# Fitting an antibody Fv to a DUF2384 protein

How can a binder cover nonpolar helix surfaces while satisfying the charged side chains and exposed backbone beside them? That is the problem posed by this site on the DUF2384 domain-containing protein of Geoalkalibacter subterraneus. Every structure and outcome here is predicted, and none rests on measurement.

Target sequence: MSVAEIIDYPQSLSDWVTTARSGIPRRVLDELAGLLGVKVADLAPQLHVSARTLNRYGADKLLPADLSERILIILRTYERAREVFGDPVKASAWLKRPNRVLGGQTPLDLLDTIFGTEQIMNLLGRIEHGVYS

Starting binder: VH: EVQLQESGPSLVKPSQTLSLTCSVTGDSVSTGMWSWIRKFPGNKLEYMGYIFVSGITGYHPSLKSRISITRDTSKNQHYLQLSSVTTEDTATYYCANNMLVYWGEGTLVTVSA VL: DIVLTQSPATLSVTPGDSVSLSCRASQSIDSRLHWYQQKSHESPRLLIKYASTLESGIPSRFSGSGSGTDFTLSINSVETEDFGMYFCQQGDEFPLTFGGGTKLEIK

Co-folded model of the target and the binder:
Amino acid sequence: MSVAEIIDYPQSLSDWVTTARSGIPRRVLDELAGLLGVKVADLAPQLHVSARTLNRYGADKLLPADLSERILIILRTYERAREVFGDPVKASAWLKRPNRVLGGQTPLDLLDTIFGTEQIMNLLGRIEHGVYS
Amino acid sequence: EVQLQESGPSLVKPSQTLSLTCSVTGDSVSTGMWSWIRKFPGNKLEYMGYIFVSGITGYHPSLKSRISITRDTSKNQHYLQLSSVTTEDTATYYCANNMLVYWGEGTLVTVSA
Amino acid sequence: DIVLTQSPATLSVTPGDSVSLSCRASQSIDSRLHWYQQKSHESPRLLIKYASTLESGIPSRFSGSGSGTDFTLSINSVETEDFGMYFCQQGDEFPLTFGGGTKLEIK
């Protein structure tokens, strides 16, 4: 089972893979942090880099593939949450809210690994279909 | 197979807004990064900007005050608007996907009185 | 903006010749340099990505080399279908930029 099959997005996987490999502008990370209502430094654990490393990238620099991929994972999860909740404010709030189903961690906390990401995507699917309403 | 096709007027008067549509088949505009590029007379290519997931955009600094890239995911289209055009905006306009692998056929837009 | 300088501006050759096209960047872009071909009335076509990786479906007579600031596109034994414009493009910093192009024409 590939990462693509975890999210049920087989046609769009090629676009995400290609986007990660080409690199995304560092500025996209600033925009993502704004969408989530967090500081860029708060995303460093999920990105597997230090806040200092993030600050070294100029805003126009196209980021390495591995860092780009991790940013895209967070962004894709945010997009899925927007789709499920129908509202960007609710989506960002949910991603930041401690959740008892997640052992008191926030959904954003769990995006630091592929397994945590799988848990969040599954939880969003269950919410959408009324299982955890 | 991903295919892109530009459409819009071929003649625009100075000071008007140039509006172009990119229609995409074989992929979704809701994912990835979608770009506009133009080619001036004399073979100079300029990357104009992109629209990305969640509507995040980036624009060439020289165009920032005049450019808007938007999308309609229900029609699988993305759009270029360039306001206050002059004859220097005469070019062939292309839309393209991420990595600039798939390009539209291009559409020549002439700006003249 | 990163400036890409291509040379020569025009290269006149006979089919069967082997040629090299140069692209120089105003700052190091590591290997984030891509090559495109554009024939008359066609859209650009990606030939080489990341300085040296041949795009799927591109003939093996095309190859790329270089890193940092100096890059070369090589065509071994030019064929009649190869005549047209060649552009380099950097993917290291936004805005993405293109070289001024090299016209490959029949002698």

H: and L: mark the binder's heavy and light chains, and unprefixed residues belong to the target. Numbering is sequential along each chain. Each design modifies the running best, initially the starting binder.

## Design 1

H:Val53 contacts Trp16, Leu75 and Glu79; H:Ile56 contacts Val28, Glu31, Leu35 and Leu75; L:Phe94 pairs backbones with Asp60. Does H:V53Y + H:I56F + L:F94I enhance predicted binding?

Yes, and it becomes the running best. H:Tyr53 adds a hydrogen bond to Glu79 and L:Ile94 reaches Leu62, while H:Phe56 loses both leucines. The gains may outweigh the losses, but no swap can be credited alone.

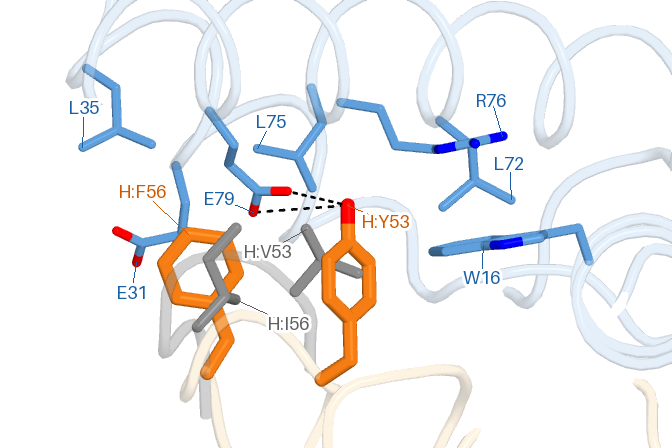
H:V53Y + H:I56F, old side chains gray and new ones orange, with target residues including Trp16, Glu31 and Glu79 in blue. Only one of the repeated predictions is pictured each time, with dashes for its possible hydrogen bonds; the text goes by what most predictions agree on, which may be fewer bonds.

## Design 2

H:Thr31 hydrogen-bonds to Asp15 and touches Trp16. Is the predicted effect of H:T31S enhancing, neutral or detrimental?

Neutral, so threonine stays. Serine keeps the hydrogen bond but loses Trp16, suggesting that threonine's methyl group adds little.

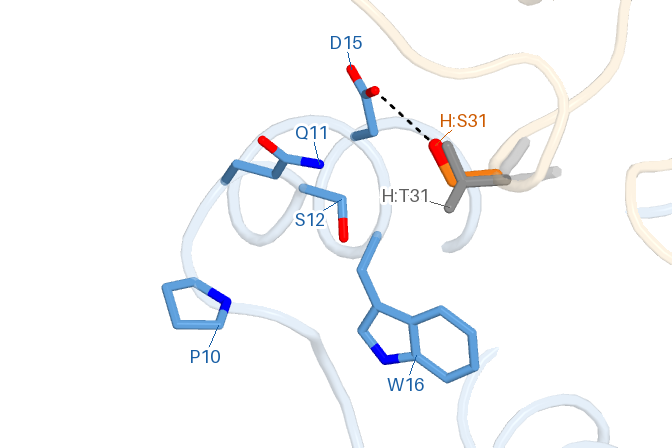
H:T31S beside Asp15 and Trp16.

## Design 3

L:Glu55 has no stable contact, while L:Ile94 meets Asp60 and Leu62. Is L:E55V + L:I94F a help, a hindrance or neither?

A large predicted hindrance, leaving no reliable binding pose. The contacts do not explain this, since the starting binder accommodates L:Phe94.

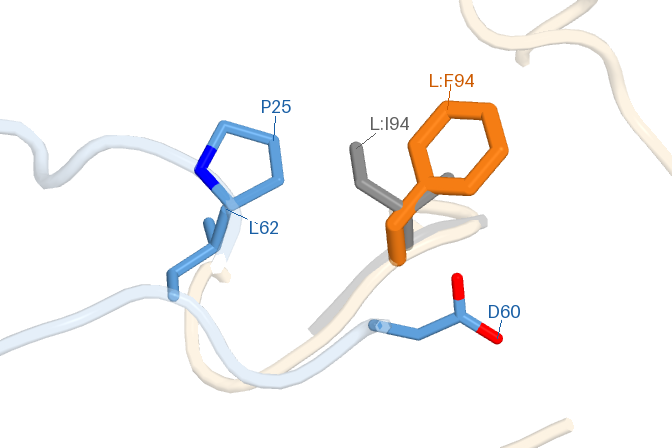
L:I94F with Pro25, Asp60 and Leu62.

## Design 4

H:Tyr53 lies against Trp16 and Leu75 and hydrogen-bonds to Glu79. Is H:Y53W expected to keep, gain or lose binding?

It is expected to lose binding. Tryptophan reaches Leu72 but gives up Glu79, so a hydroxyl beside that carboxylate probably serves better than a larger ring.

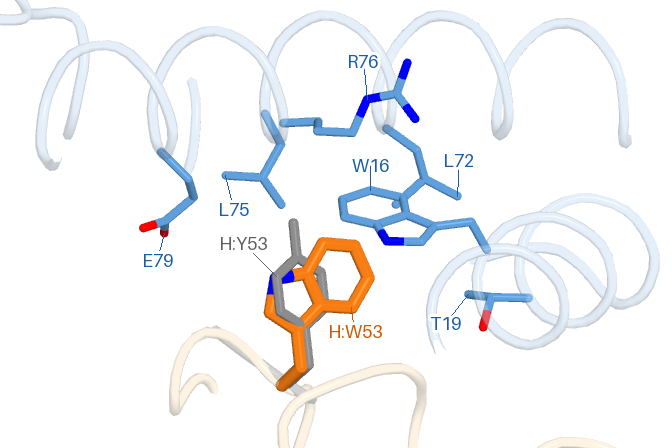
H:Y53W among Trp16, Leu72, Leu75 and Glu79.

## Design 5

H:Phe52 rests on Ile24, Val28 and Leu72, and H:Ser54 grazes Leu75 and Glu79. Does H:F52I + H:S54R enhance binding?

No, predicted binding falls sharply, and no dependable pose emerges. Isoleucine may fill the ring's space poorly, or arginine may crowd the helix.

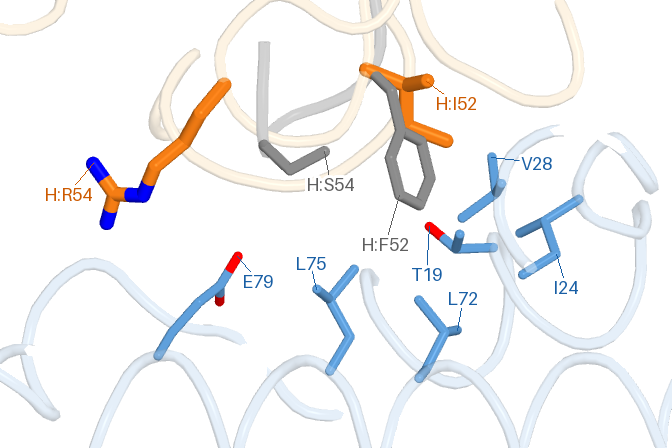
H:F52I + H:S54R overlaid on the running best's pose, near Val28, Leu75 and Glu79.

## Design 6

H:Asp27 sits near the similarly charged Asp15, and H:Tyr50 covers Pro25. How would you classify H:D27P + H:Y50S: enhancing, neutral or detrimental?

Strongly detrimental in the prediction, with the binder's placement uncertain. Losing the ring or stiffening the loop with proline could outweigh any relief of repulsion.

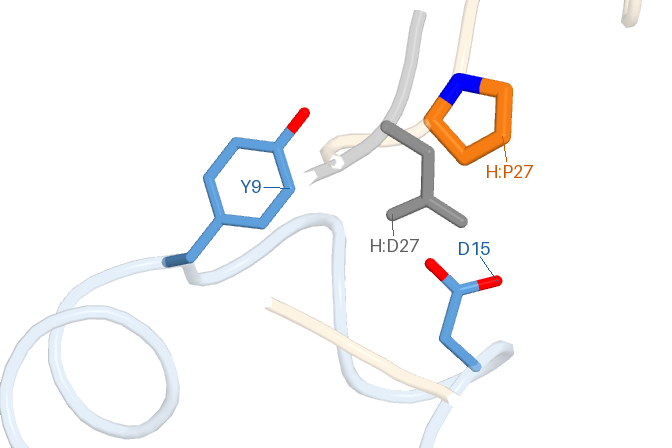
H:D27P with Tyr9 and Asp15.

## Design 7

H:Ser28 has no lasting contact, H:Tyr53 engages Trp16, Leu75 and Glu79, and L:Gly91 brushes Ser22 and Leu62. What is your verdict on H:S28Y + H:Y53T + L:G91V: help, hindrance or neither?

A severe predicted hindrance, without a settled pose. Threonine may be too short to replace tyrosine, and either enlarged residue could clash.

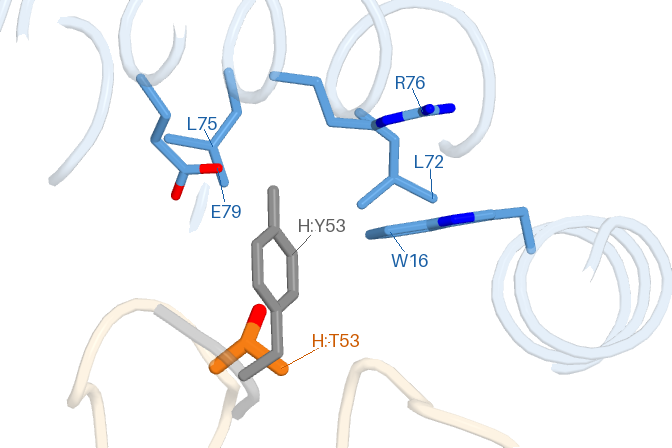
H:Y53T superimposed on the running best's pose, with Trp16, Leu75 and Glu79.

## Design 8

H:Ser30 lacks a steady partner, and H:Tyr53 spans Trp16, Leu75 and Glu79. L:Asp92 forms a salt bridge with Lys61 and pairs backbones with Leu62. Should H:S30N + H:Y53K + L:D92F keep, gain or lose binding?

A heavy loss is predicted, with no trustworthy pose. Removing both a ring and a salt bridge plausibly costs more than lysine could recover at Glu79.

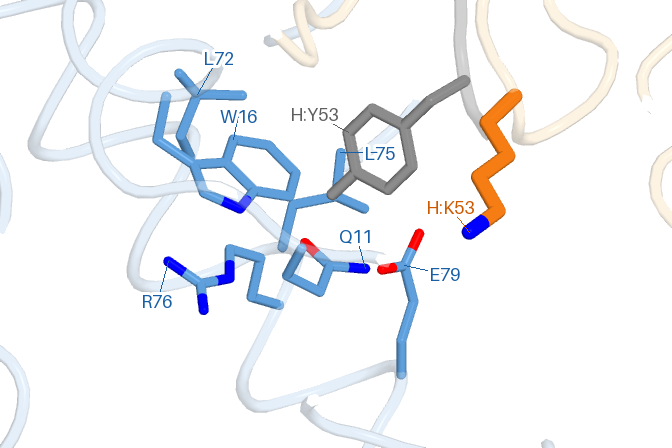
H:Y53K placed on the running best's pose, near Trp16, Arg76 and Glu79.

## Design 9

H:Phe52 touches Ile24, Val28 and Leu72, and L:Ile94 touches Asp60 and Leu62. Does H:F52L + L:I94Y enhance binding?

No, it greatly reduces predicted binding and leaves the pose unresolved. The nonpolar patch may prefer a flat ring, although the new tyrosine could also be responsible.

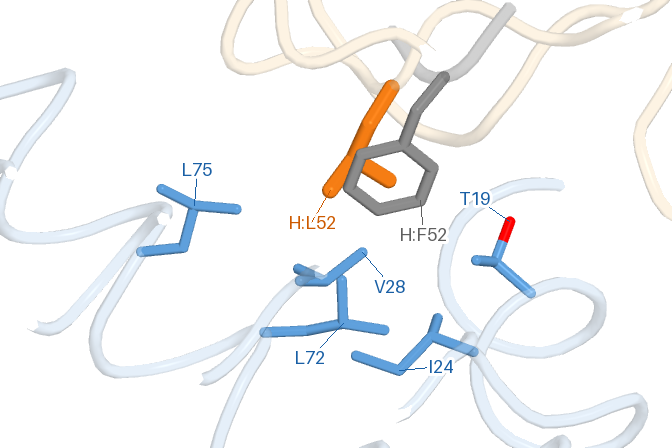
H:F52L among Ile24, Val28 and Leu72.

## Design 10

H:Asp27 neighbors Asp15, while H:Tyr53 meets Trp16, Leu75 and Glu79. Is H:D27N + H:Y53R enhancing, neutral or detrimental?

Highly detrimental to computed binding, with no convincing placement. Both swaps look electrostatically sensible, which suggests that charge matching cannot replace tyrosine's fit.

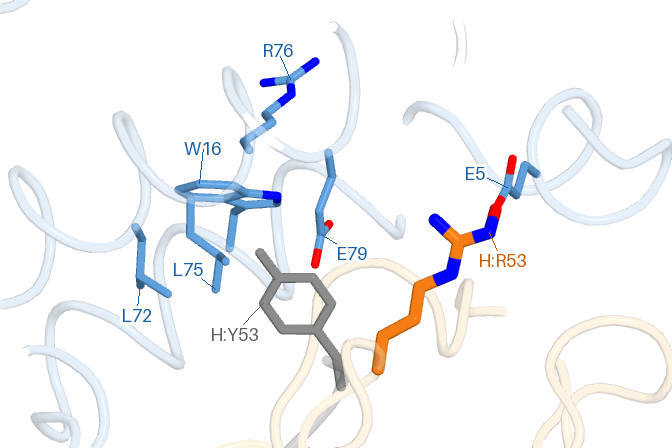
H:Y53R with Trp16, Arg76 and Glu79.

## Design 11

H:Gly32 just reaches Thr19, and H:Phe56 contacts Val28 and Glu31. Would H:G32I + H:F56W help, hinder or do neither?

It is predicted to help and becomes the running best. H:Ile32 nestles against Asp15, Trp16 and Thr19, and H:Trp56 extends to Leu35 and Leu75. Together they probably bury enough surface to offset lost contacts, including H:Thr31's hydrogen bond to Asp15.

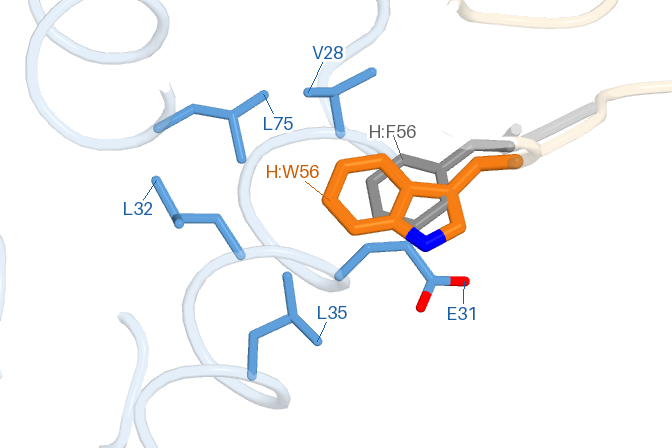
H:F56W beside Val28, Glu31, Leu35 and Leu75.

## Design 12

H:Tyr50 covers Pro25, H:Tyr53 contacts Trp16 and Leu75, and H:Asn98 hydrogen-bonds to Thr19. Is H:Y50W + H:Y53Q + H:N98T likely to keep, gain or lose binding?

A large loss is expected, and the pose shifts. H:Trp50 adds Val28, but H:Gln53 only skims Trp16 and H:Thr98 touches Thr19 without the hydrogen bond. Either loss could unseat the binder.

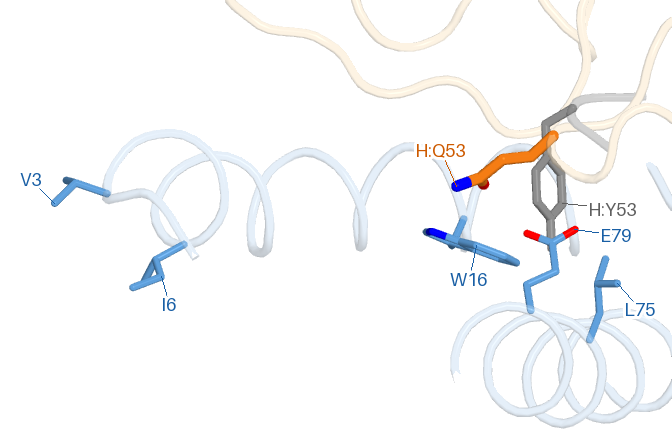
H:Y53Q with Trp16, Leu75 and Glu79.

## Design 13

H:Tyr50 rests on Pro25, L:Tyr50 grazes Arg21 and Ser22, and L:Asp92 pairs with Lys61's charge and Leu62's backbone. Does H:Y50M + L:Y50D + L:D92N enhance binding?

No, it reduces predicted binding. Neither tyrosine replacement holds a contact, and L:Asn92 trades the salt bridge for a hydrogen bond. New heavy-chain packing on Pro10 and Pro25 apparently cannot compensate.

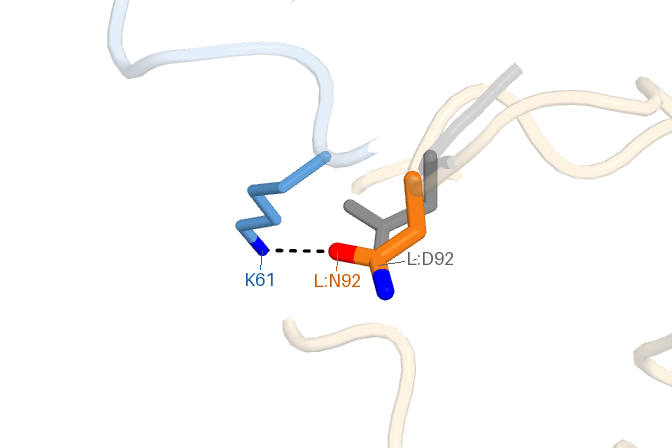
L:D92N beside Lys61.

## Design 14

H:Ser54 now makes no consistent contact. Would you class H:S54L as enhancing, neutral or detrimental?

Enhancing, by prediction, and it becomes the running best. Leucine settles against Leu75, probably extending the nonpolar interface. Elsewhere, H:Ser28 gains a hydrogen bond to Asp15, and H:Ser30 and H:Tyr53 reach Pro10.

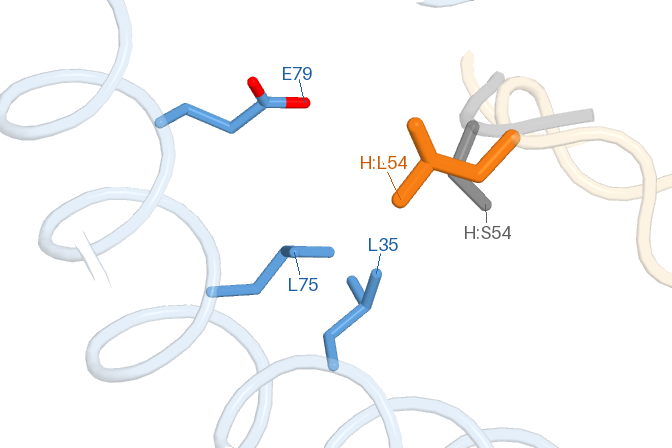
H:S54L with Leu35, Leu75 and Glu79.

## Design 15

H:Tyr50 meets Pro25. H:Tyr53 touches Tyr9, Pro10, Trp16 and Leu75 and hydrogen-bonds to Glu79, while L:Tyr50 hydrogen-bonds to the backbone of Arg21 and Ser22. Is H:Y50H + H:Y53F + L:Y50R a help, a hindrance or neither?

A predicted hindrance. H:His50 scarcely reaches Pro25, H:Phe53 retains only packing on Trp16 and Glu79, and L:Arg50 sits near the positive Arg21. Reduced packing, lost hydrogen bonds and repulsion may all contribute.

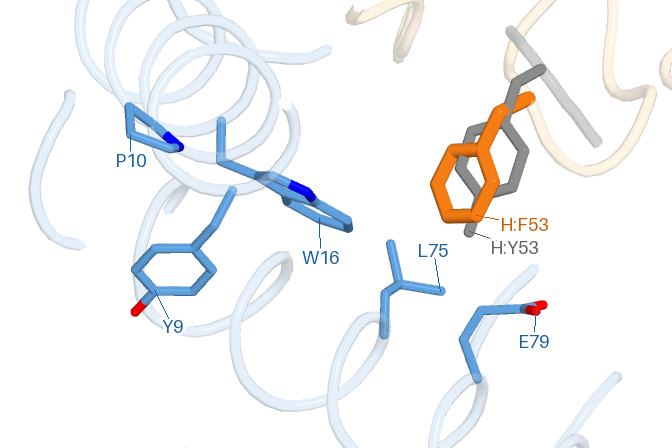
H:Y53F among Tyr9, Pro10, Trp16, Leu75 and Glu79.

## Design 16

H:Leu54 contacts Leu75. L:Arg32 hydrogen-bonds to the backbone of Leu62 and Leu63 but lies near Lys61, the salt-bridge partner of L:Asp92. Should H:L54M + L:R32Y + L:D92N keep, gain or lose binding?

It is expected to keep it, and the running best is unchanged. H:Met54 and L:Tyr32 make only glancing contacts, while L:Asn92 hydrogen-bonds to Lys61 and Leu62's backbone. Relief of repulsion near Lys61 may balance the losses.

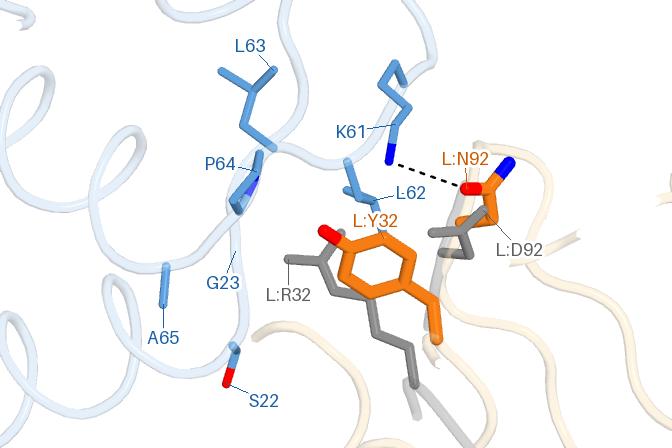
L:R32Y + L:D92N with Lys61, Leu62, Leu63 and Pro64.

## What this target wants

Design 14 is the overall best, with predicted binding far better than the start. It carries H:G32I + H:V53Y + H:S54L + H:I56W + L:F94I.

Final binder: VH: EVQLQESGPSLVKPSQTLSLTCSVTGDSVSTIMWSWIRKFPGNKLEYMGYIFYLGWTGYHPSLKSRISITRDTSKNQHYLQLSSVTTEDTATYYCANNMLVYWGEGTLVTVSA VL: DIVLTQSPATLSVTPGDSVSLSCRASQSIDSRLHWYQQKSHESPRLLIKYASTLESGIPSRFSGSGSGTDFTLSINSVETEDFGMYFCQQGDEIPLTFGGGTKLEIK

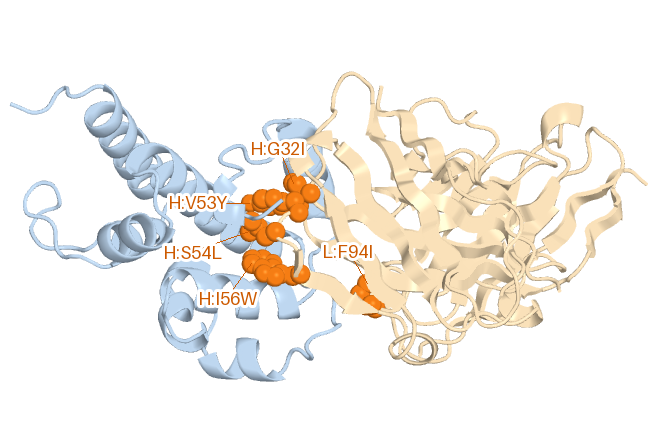
The final complex, with the target pale blue, the binder pale orange and side chains changed from the start as orange spheres.

The predictions favor large aromatic and aliphatic side chains in CDR-H2. H:Phe52, H:Tyr53, H:Leu54 and H:Trp56 together cover Trp16, Val28, Leu35 and Leu75, while H:Ile32 adds packing from CDR-H1. Single swaps support leucine over serine at H:54, and tyrosine, which also hydrogen-bonds to Glu79, over tryptophan at H:53. The other preferences rest on combined swaps.

Around this core, the predictions favor H:Tyr50 on Pro25, L:Tyr50 against the backbone of Arg21 and Ser22, and backbone pairing from L:Asp92 and L:Ile94 to Leu62 and Asp60. The Lys61 salt bridge appears replaceable by a hydrogen bond in at least one combination. They disfavor designs that remove the rings at H:50, H:52 or H:53, or put a charge at H:53 or L:50, even when an opposite charge lies nearby.